# Fitting a minibinder to a DUF2383 domain-containing protein

The surface in question was a mostly helical face of a DUF2383 domain-containing protein from a Planctomycetales bacterium, where hydrophobic side chains lay among acidic and basic ones. A 65-residue minibinder covered it. All structures and binding outcomes described here were computed, not measured.

Target sequence: MDQNLPAALLRRIEELVDASYSGRDELYAAADQLTQEDHRQICQRLADQLANHATELQQLLLINEQVPVEPLDLYEIAERFFEIAKARDGEFGVLKTAEECEKVVRERLEEVIQEANEGDTHSLLERQRNDVVFGEQVLRSMRIASDGETAKLDE

Starting binder: MIKRELEEFESNPFLVYRAVREIARETGDVRRALDVLGDAYERVLDDGPESDEDARDLVLSLLER

Predicted starting complex, target first:
């Protein structure tokens, strides 16, 4: 892992740690609102992946002599938001909301990637971004299938 | 019916959620933020915010009542 990263980049990485923890909480909250076991397990795995991303970024911060980010516990707000999404639009709404949460994380990663010079840090961020893109695609497919009990005509 | 209402929405209810979460983070008042979230979300059904800045203003206005 890179050492002596610029202070501006380190602050952006701290923001990514917070965004990754928030995404973890949001995907756990989504899982709690889903009834299909495979959908629950997928959202839990995506949440675990974002937790792992936060850990990787914290290790990078530690090597650069930064104080670890201490996340605030805002899980109850995510839980309430997903309860509202479920009440309005069922599991389709939960999956759509989860997809939007991943999209926010991806956009934050893309912003920081533009600020990182080529190297190990840039490569780490690109891998994390690719993980999130894949998670978005999985959630999109689940959402489309949830809505599309009427949509698949080509069989 | 519920799906149709979502598709007709011009504002992003996610903007409201994001504003509520950030304000709760800044103030430390999660309970108050939870009370406001339902009211703010209902407002996006009719005439919701179109930016993070507008969403923040809406949430702050609800918190100050």
């Amino acid at each position: 892992m890179d050492q002596n990263l610029p202070a501006a980049l380190l602050r952006r990485i701290e923001e990514l740690v917070d965004a990754s923890y928030s995404g973890r909480d949001e995907l756990y909250a989504a899982a709690d609102q889903l009834t299909q076991e495979d959908h629950r397990q997928i959202c839990q795995r995506l949440a675990d992946q974002l937790a792992n991303h936060a850990t990787e970024l914290q290790q990078l911060l530690l090597i650069n002599e930064q104080v670890p980010v201490e996340p605030l516990d805002l899980y109850e707000i995510a839980e309430r938001f997903f309860e509202i999404a479920k009440a309005r639009d069922g599991e389709f709404g939960v999956l759509k909301t989860a997809e939007e949460c991943e999209k926010v994380v991806r956009e934050r990663l893309e912003e920081v990637i533009q600020e990182a010079n080529e190297g190990d840090t840039h490569s780490l961020l690109e891998r994390q971004r690719n993980d999130v893109v894949f998670g978005e695609q999985v959630l999109r497919s689940m959402r489309i299938a949830s809505d599309g009990e009427t949509a698949k005509l080509d069989e | 019916m519920i799906k149709r209402e979502l598709e007709e929405f011009e504002s992003n209810p996610f903007l409201v959620y994001r504003a509520v979460r950030e304000i709760a983070r800044e103030t430390g008042d999660v309970r108050r933020a939870l009370d406001v979230l339902g009211d703010a979300y209902e407002r996006v059904l009719d005439d919701g915010p179109e930016s993070d800045e507008d969403a923040r203003d809406l949430v702050l206005s609800l918190l100050e009542r």

From the binder's second helix, F14 and Y17 rested against target F81, while R21 and R25 formed salt bridges with target E26 and D18. The third helix lay along target I77, R80 and I84. A script chose the substitutions, always in the binder, and applied them to the incumbent, the best design so far.

## P13->G/R25->V

This pair presumably made the binder inferior to the starting design. In helix 2, P13 had grazed target F81, and R25 had touched target L72 and paired with D18. The variant could not be placed reliably, so its contacts are unknown. Valine cannot form a salt bridge and glycine loosens a backbone, so either could have been responsible.

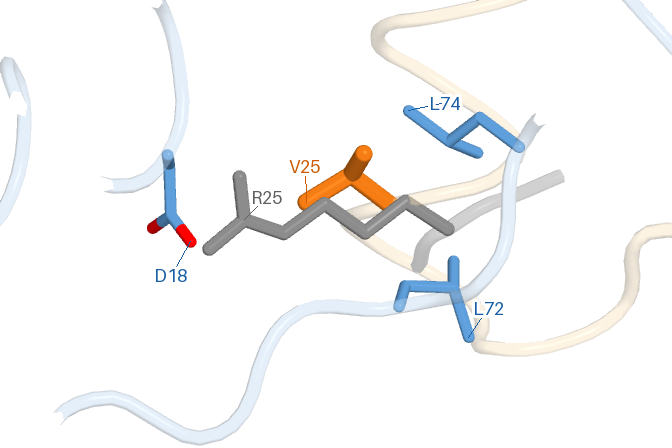
R25->V beside target D18, L72 and L74, with the old side chain gray, the new one orange and target residues blue. Here and below, any dashes link polar atoms that lie close in one sampled model; the text goes by what most predictions agree on, which may be fewer bonds.

## L37->R

Put simply, L37->R was predicted to make the binder stick less tightly. The helix 3 leucine had leaned on target R80, and no dependable bound structure emerged without it. Leucine can lie along an arginine's hydrocarbon stem, whereas a second arginine may have repelled it.

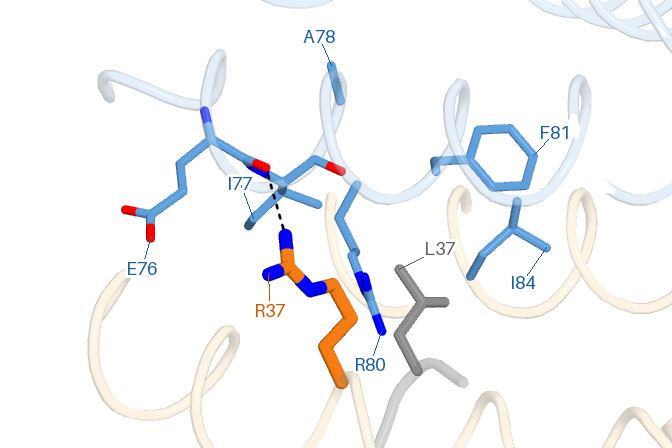
L37->R with target E76, I77, A78, R80, F81 and I84.

## Y17->V/R21->E

Set against the incumbent, this variant came out worse in predicted binding. In helix 2, Y17 had hydrogen-bonded to target E26 and nestled against I77, A78 and F81, while binder R21 had bonded to target S22 and E26. The new binding geometry was uncertain. Shrinking the ring and putting an acid near E26 were both plausible costs.

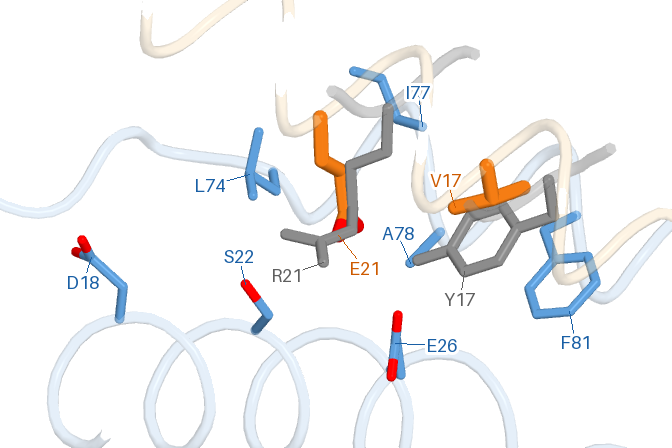
Y17->V/R21->E with target D18, S22, E26, L74, I77, A78 and F81.

## V30->I

The computed effect of V30->I on binding was about neutral, and the incumbent stayed. Valine in helix 3 had touched target I77; isoleucine, one carbon larger, kept that contact and also reached L74. Either branched side chain seemed to suit this hydrophobic spot.

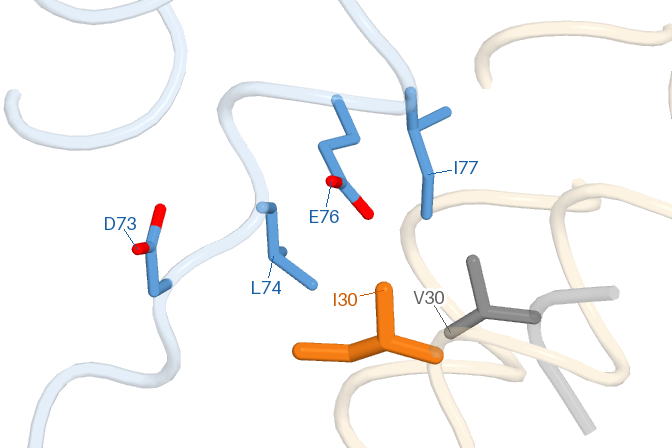
V30->I with target D73, L74, E76 and I77.

## V44->A

Relative to the incumbent, V44->A greatly strengthened the predicted association, and it was carried forward. Neither residue at this helix 3 position made lasting contact with the target, so direct contacts do not explain the gain. Alanine favors helices more than valine does, and may have helped this one settle against the target.

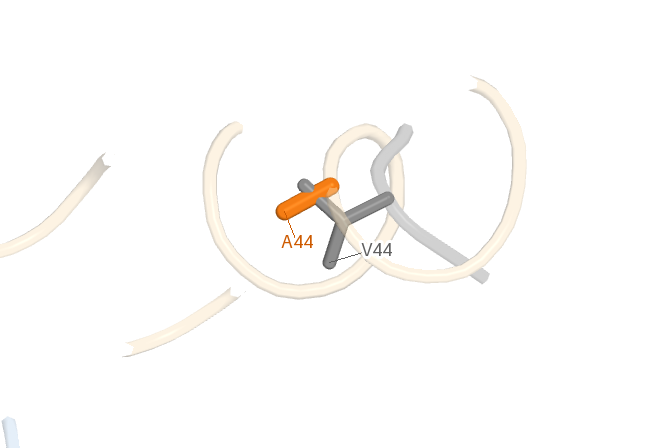
V44->A, with no target residue near enough to draw.

## Y17->K/L37->F

These substitutions presumably left the binder far inferior to the new incumbent. Lysine at 17 made a salt bridge with target E26 and still touched F81, but gave up the tyrosine's contacts with I77 and A78. Phenylalanine at 37 met target R80 and F81, whereas the incumbent's leucine also reached I84.

Binder R21 lost its hydrogen bond to target S22 too, and binder V30 left target I77. A new charge pair apparently could not make up for the poorer fit, though neither substitution was tested alone.

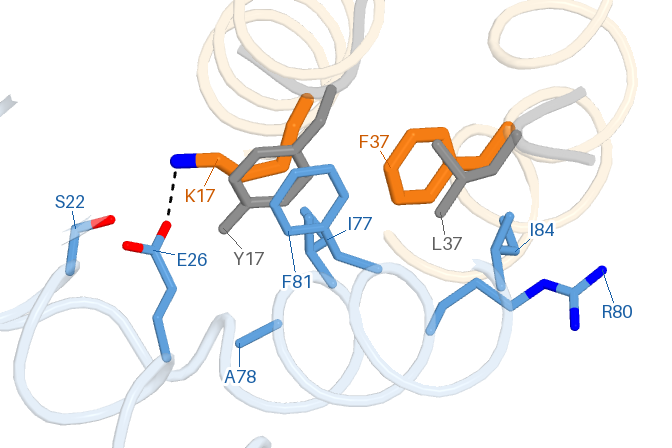
Y17->K/L37->F with target S22, E26, I77, A78, R80, F81 and I84.

## I2->S/R4->I

With this pair, the binder was expected to stick about as before, and neither change was kept. Position 2, in the opening loop, and position 4, in helix 1, had no persistent target contact before or after. Binder R25 slipped off target L72 at little apparent cost.

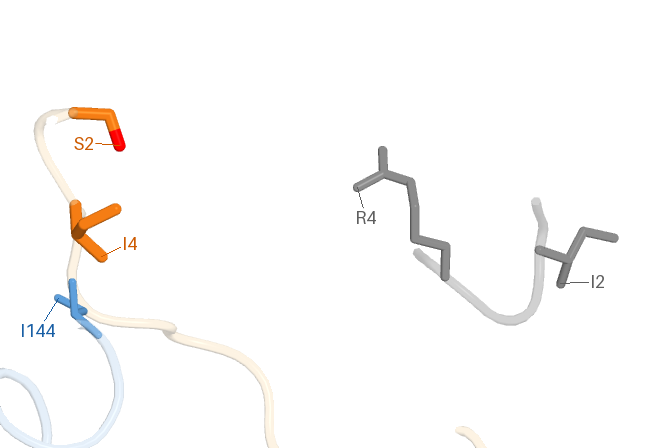
I2->S/R4->I near target I144, with the old binder overlaid on the new pose.

## I2->S/E10->A

Compared with the incumbent, this variant was predicted to bind better, and it took over. Neither loop position had held the target steadily; now S2 brushed target E107 and A10 brushed target E100. Binder M1 also settled against target K103 and R106, with a backbone hydrogen bond to E110. Removing an acid near E100 may have eased repulsion, but the credit cannot be divided between the two changes.

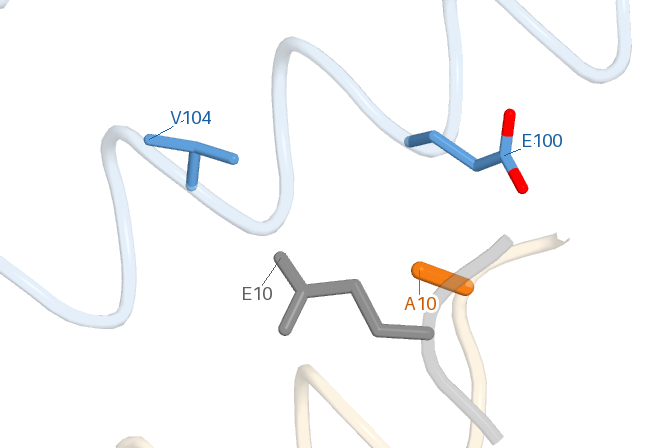
E10->A with target E100 and V104.

## P13->G

The modelled effect of P13->G on binding was strongly negative. Proline had sat against target F81, which glycine only skimmed. Binder M1 lost its hold, although binder E7 gained a salt bridge with target R143. Proline's ring probably supplied both a nonpolar surface and rigidity near the start of helix 2, and glycine offers neither.

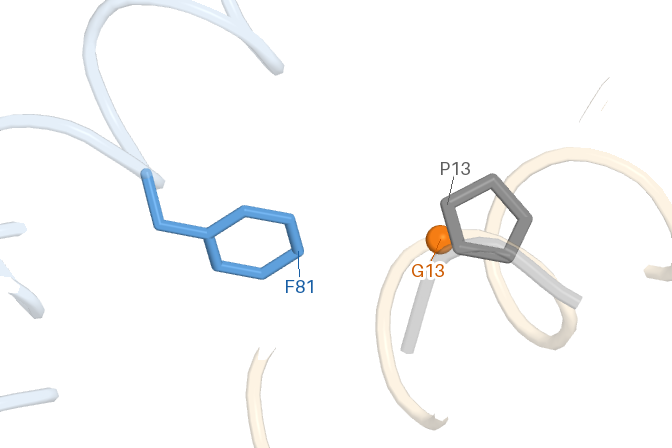
P13->G beside target F81.

## F14->L/L45->E

Together these weakened the computed association relative to the incumbent. F14 in helix 2 had covered target E100, C101 and V104, while leucine met F81 and E100. In helix 3, glutamate at 45 replaced packing against target R88 with a salt bridge, but came close to the acidic D89, which may have offset the attraction. Binder M1 and L6 also lost some contacts.

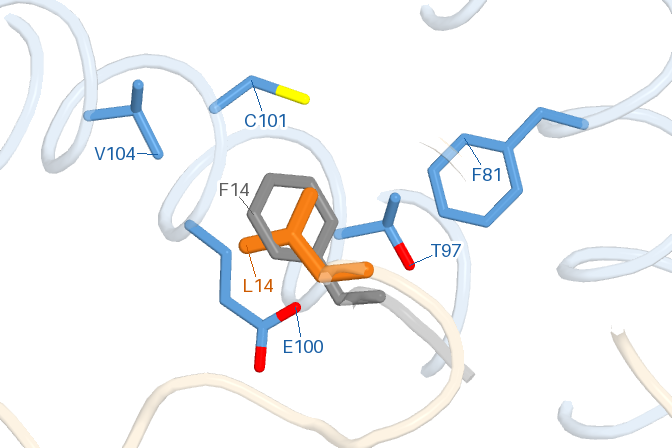
F14->L with target F81, T97, E100, C101 and V104.

## P13->G/R25->V, revisited

On the updated incumbent, this pair presumably produced a far inferior binder. G13 scarcely reached target F81, and V25 lost the salt bridge to target D18, only grazing L72 and L74. Binder M1 let go as helix 1 found new contacts at target R88, D89 and K96. Since P13->G alone had caused a large predicted loss, the valine's share was unclear.

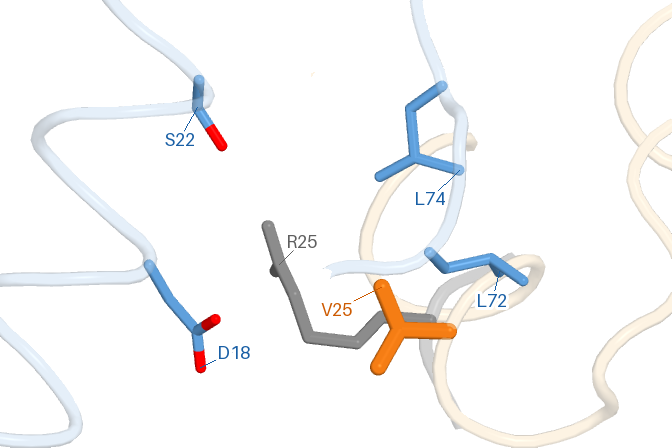
R25->V with target D18, S22, L72 and L74.

## F9->D/P13->G

In short, this variant was predicted to hold the target less tightly. F9 in helix 1 had lain across target E99, E100 and K103; aspartate instead paired with target R88, near the like-charged D89. G13 again made little contact with target F81. Binder L6 and E7 reached target F92 and binder M1 came away, suggesting that helix 1 had shifted.

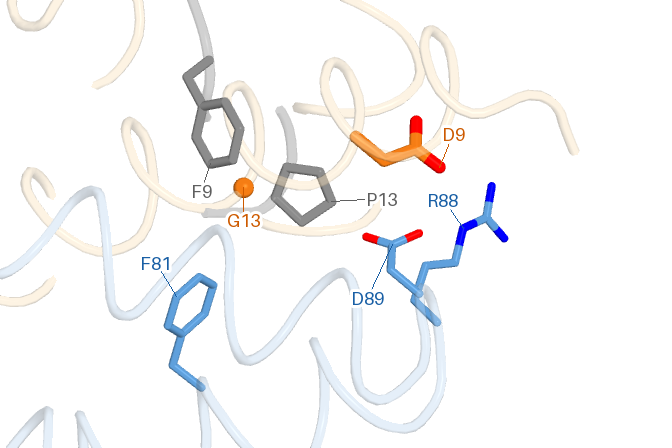
F9->D/P13->G with target F81, R88 and D89, the old binder overlaid on the new pose.

## E7->S/F9->D

Next to the incumbent, this helix 1 pair fared worse in computed binding. Position 7 had no stable target partner as either residue, while aspartate at 9 kept none of the ring's contacts, and binder M1 detached. An acid seems a poor match for target E99 and E100, but this variant did not isolate it.

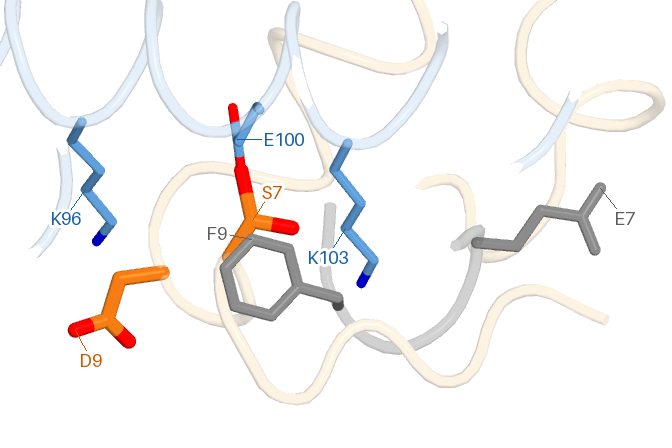
E7->S/F9->D with target K96, E100 and K103, the old binder overlaid on the new pose.

## F9->D/F14->L

The predicted effect of this pair was roughly neutral, so the incumbent remained. D9 again lacked the ring's contacts, L14 exchanged target C101 and V104 for F81, and binder M1 lost its grip. The contacts do not explain why so little changed. The result did caution against blaming F9->D or F14->L alone for earlier losses.

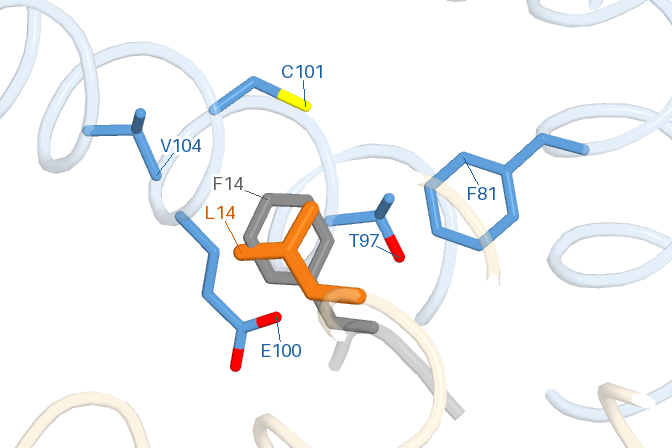
F14->L with target F81, T97, E100, C101 and V104.

## F9->D/N12->P

This pair left the modelled association essentially unaltered and was not kept. D9 only brushed target E100 and K103, position 12 had no steady target contact as either residue, and binder M1 again disengaged. Proline often suits the beginning of a helix, so it may have compensated in helix 2, or the lost contacts may have mattered little.

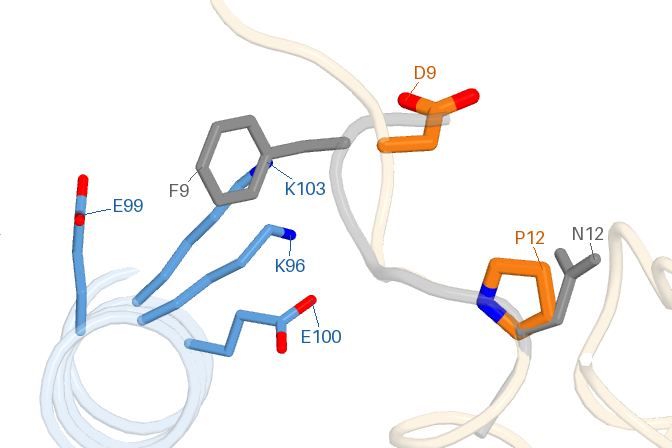
F9->D/N12->P with target K96, E99, E100 and K103.

## E7->S/L45->E

Simply put, this binder was expected to stick less tightly than the incumbent. S7 lightly touched target K103, where E7 had had no steady partner, and E45 again traded leucine's packing for a salt bridge with target R88. Binder K3 gained target R140 while binder M1 came loose. Each substitution had now appeared in two weaker variants, making both suspect without proving either responsible.

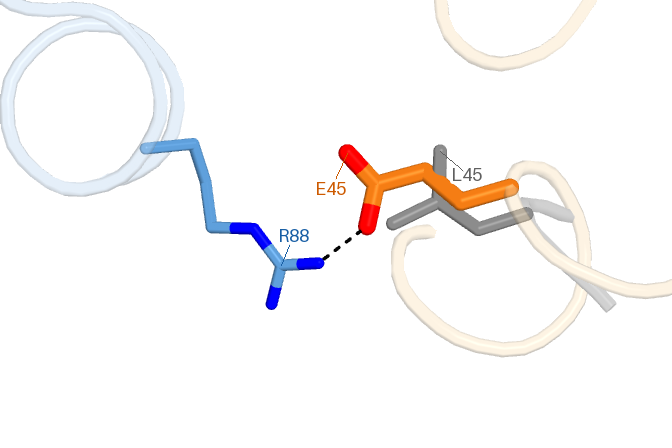
L45->E beside target R88.

## L6->N

In terms of binding, L6->N presumably made the design inferior to the incumbent. The helix 1 leucine had tucked against target K103, V104 and E107; asparagine found no lasting contact, and binder M1 lost its contacts too. Valine and the hydrocarbon stems of charged residues can form a greasy patch, which likely suited leucine better than a polar amide.

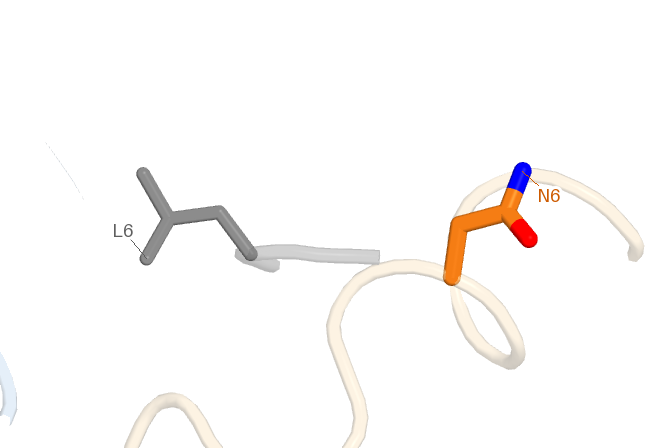
L6->N, with the old binder overlaid on the new pose and no target residue near enough to draw.

## The resulting design

The best design carried I2->S/E10->A/V44->A. It was predicted to bind far better than the start, with a confidently modelled interface.

Final binder: MSKRELEEFASNPFLVYRAVREIARETGDVRRALDVLGDAYERALDDGPESDEDARDLVLSLLER

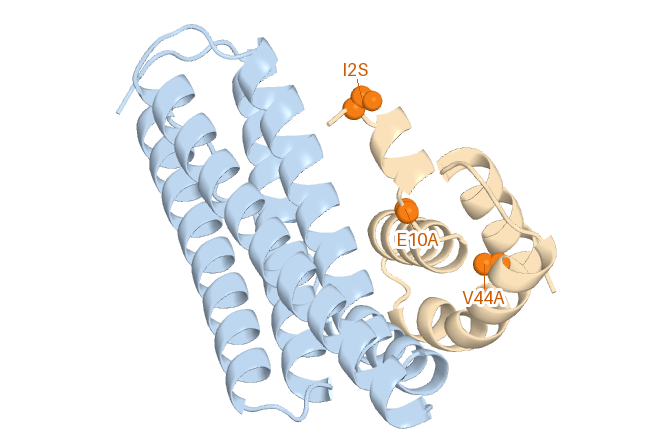
The whole final complex, with the target pale blue, the binder pale orange and side chains that differ from the start as orange spheres.

## What this target wants

The predictions favored nonpolar cover for target I77, F81 and I84, supplied by binder P13, Y17, V30, L34, L37 and Y41. Single substitutions supported proline over glycine at 13 and leucine over arginine at 37, while 30 accepted valine or isoleucine. Near target V104, leucine was preferred to asparagine at binder position 6.

The favored design met target E26 and D18 with binder Y17, R21 and R25. An aromatic hydrogen-bond donor and positive charges suit those acids, although these positions were only changed in pairs. Binder F9, F14 and the M1 contacts looked more negotiable.

The largest predicted gain came from alanine at 44, which had no steady target contact, and small residues at 2 and 10 helped jointly. Above all, the predictions favored avoiding glycine at 13. They also argued against arginine at 37, asparagine at 6 and, more tentatively, replacing Y17, E7 or L45, even where a substitution offered a new salt bridge.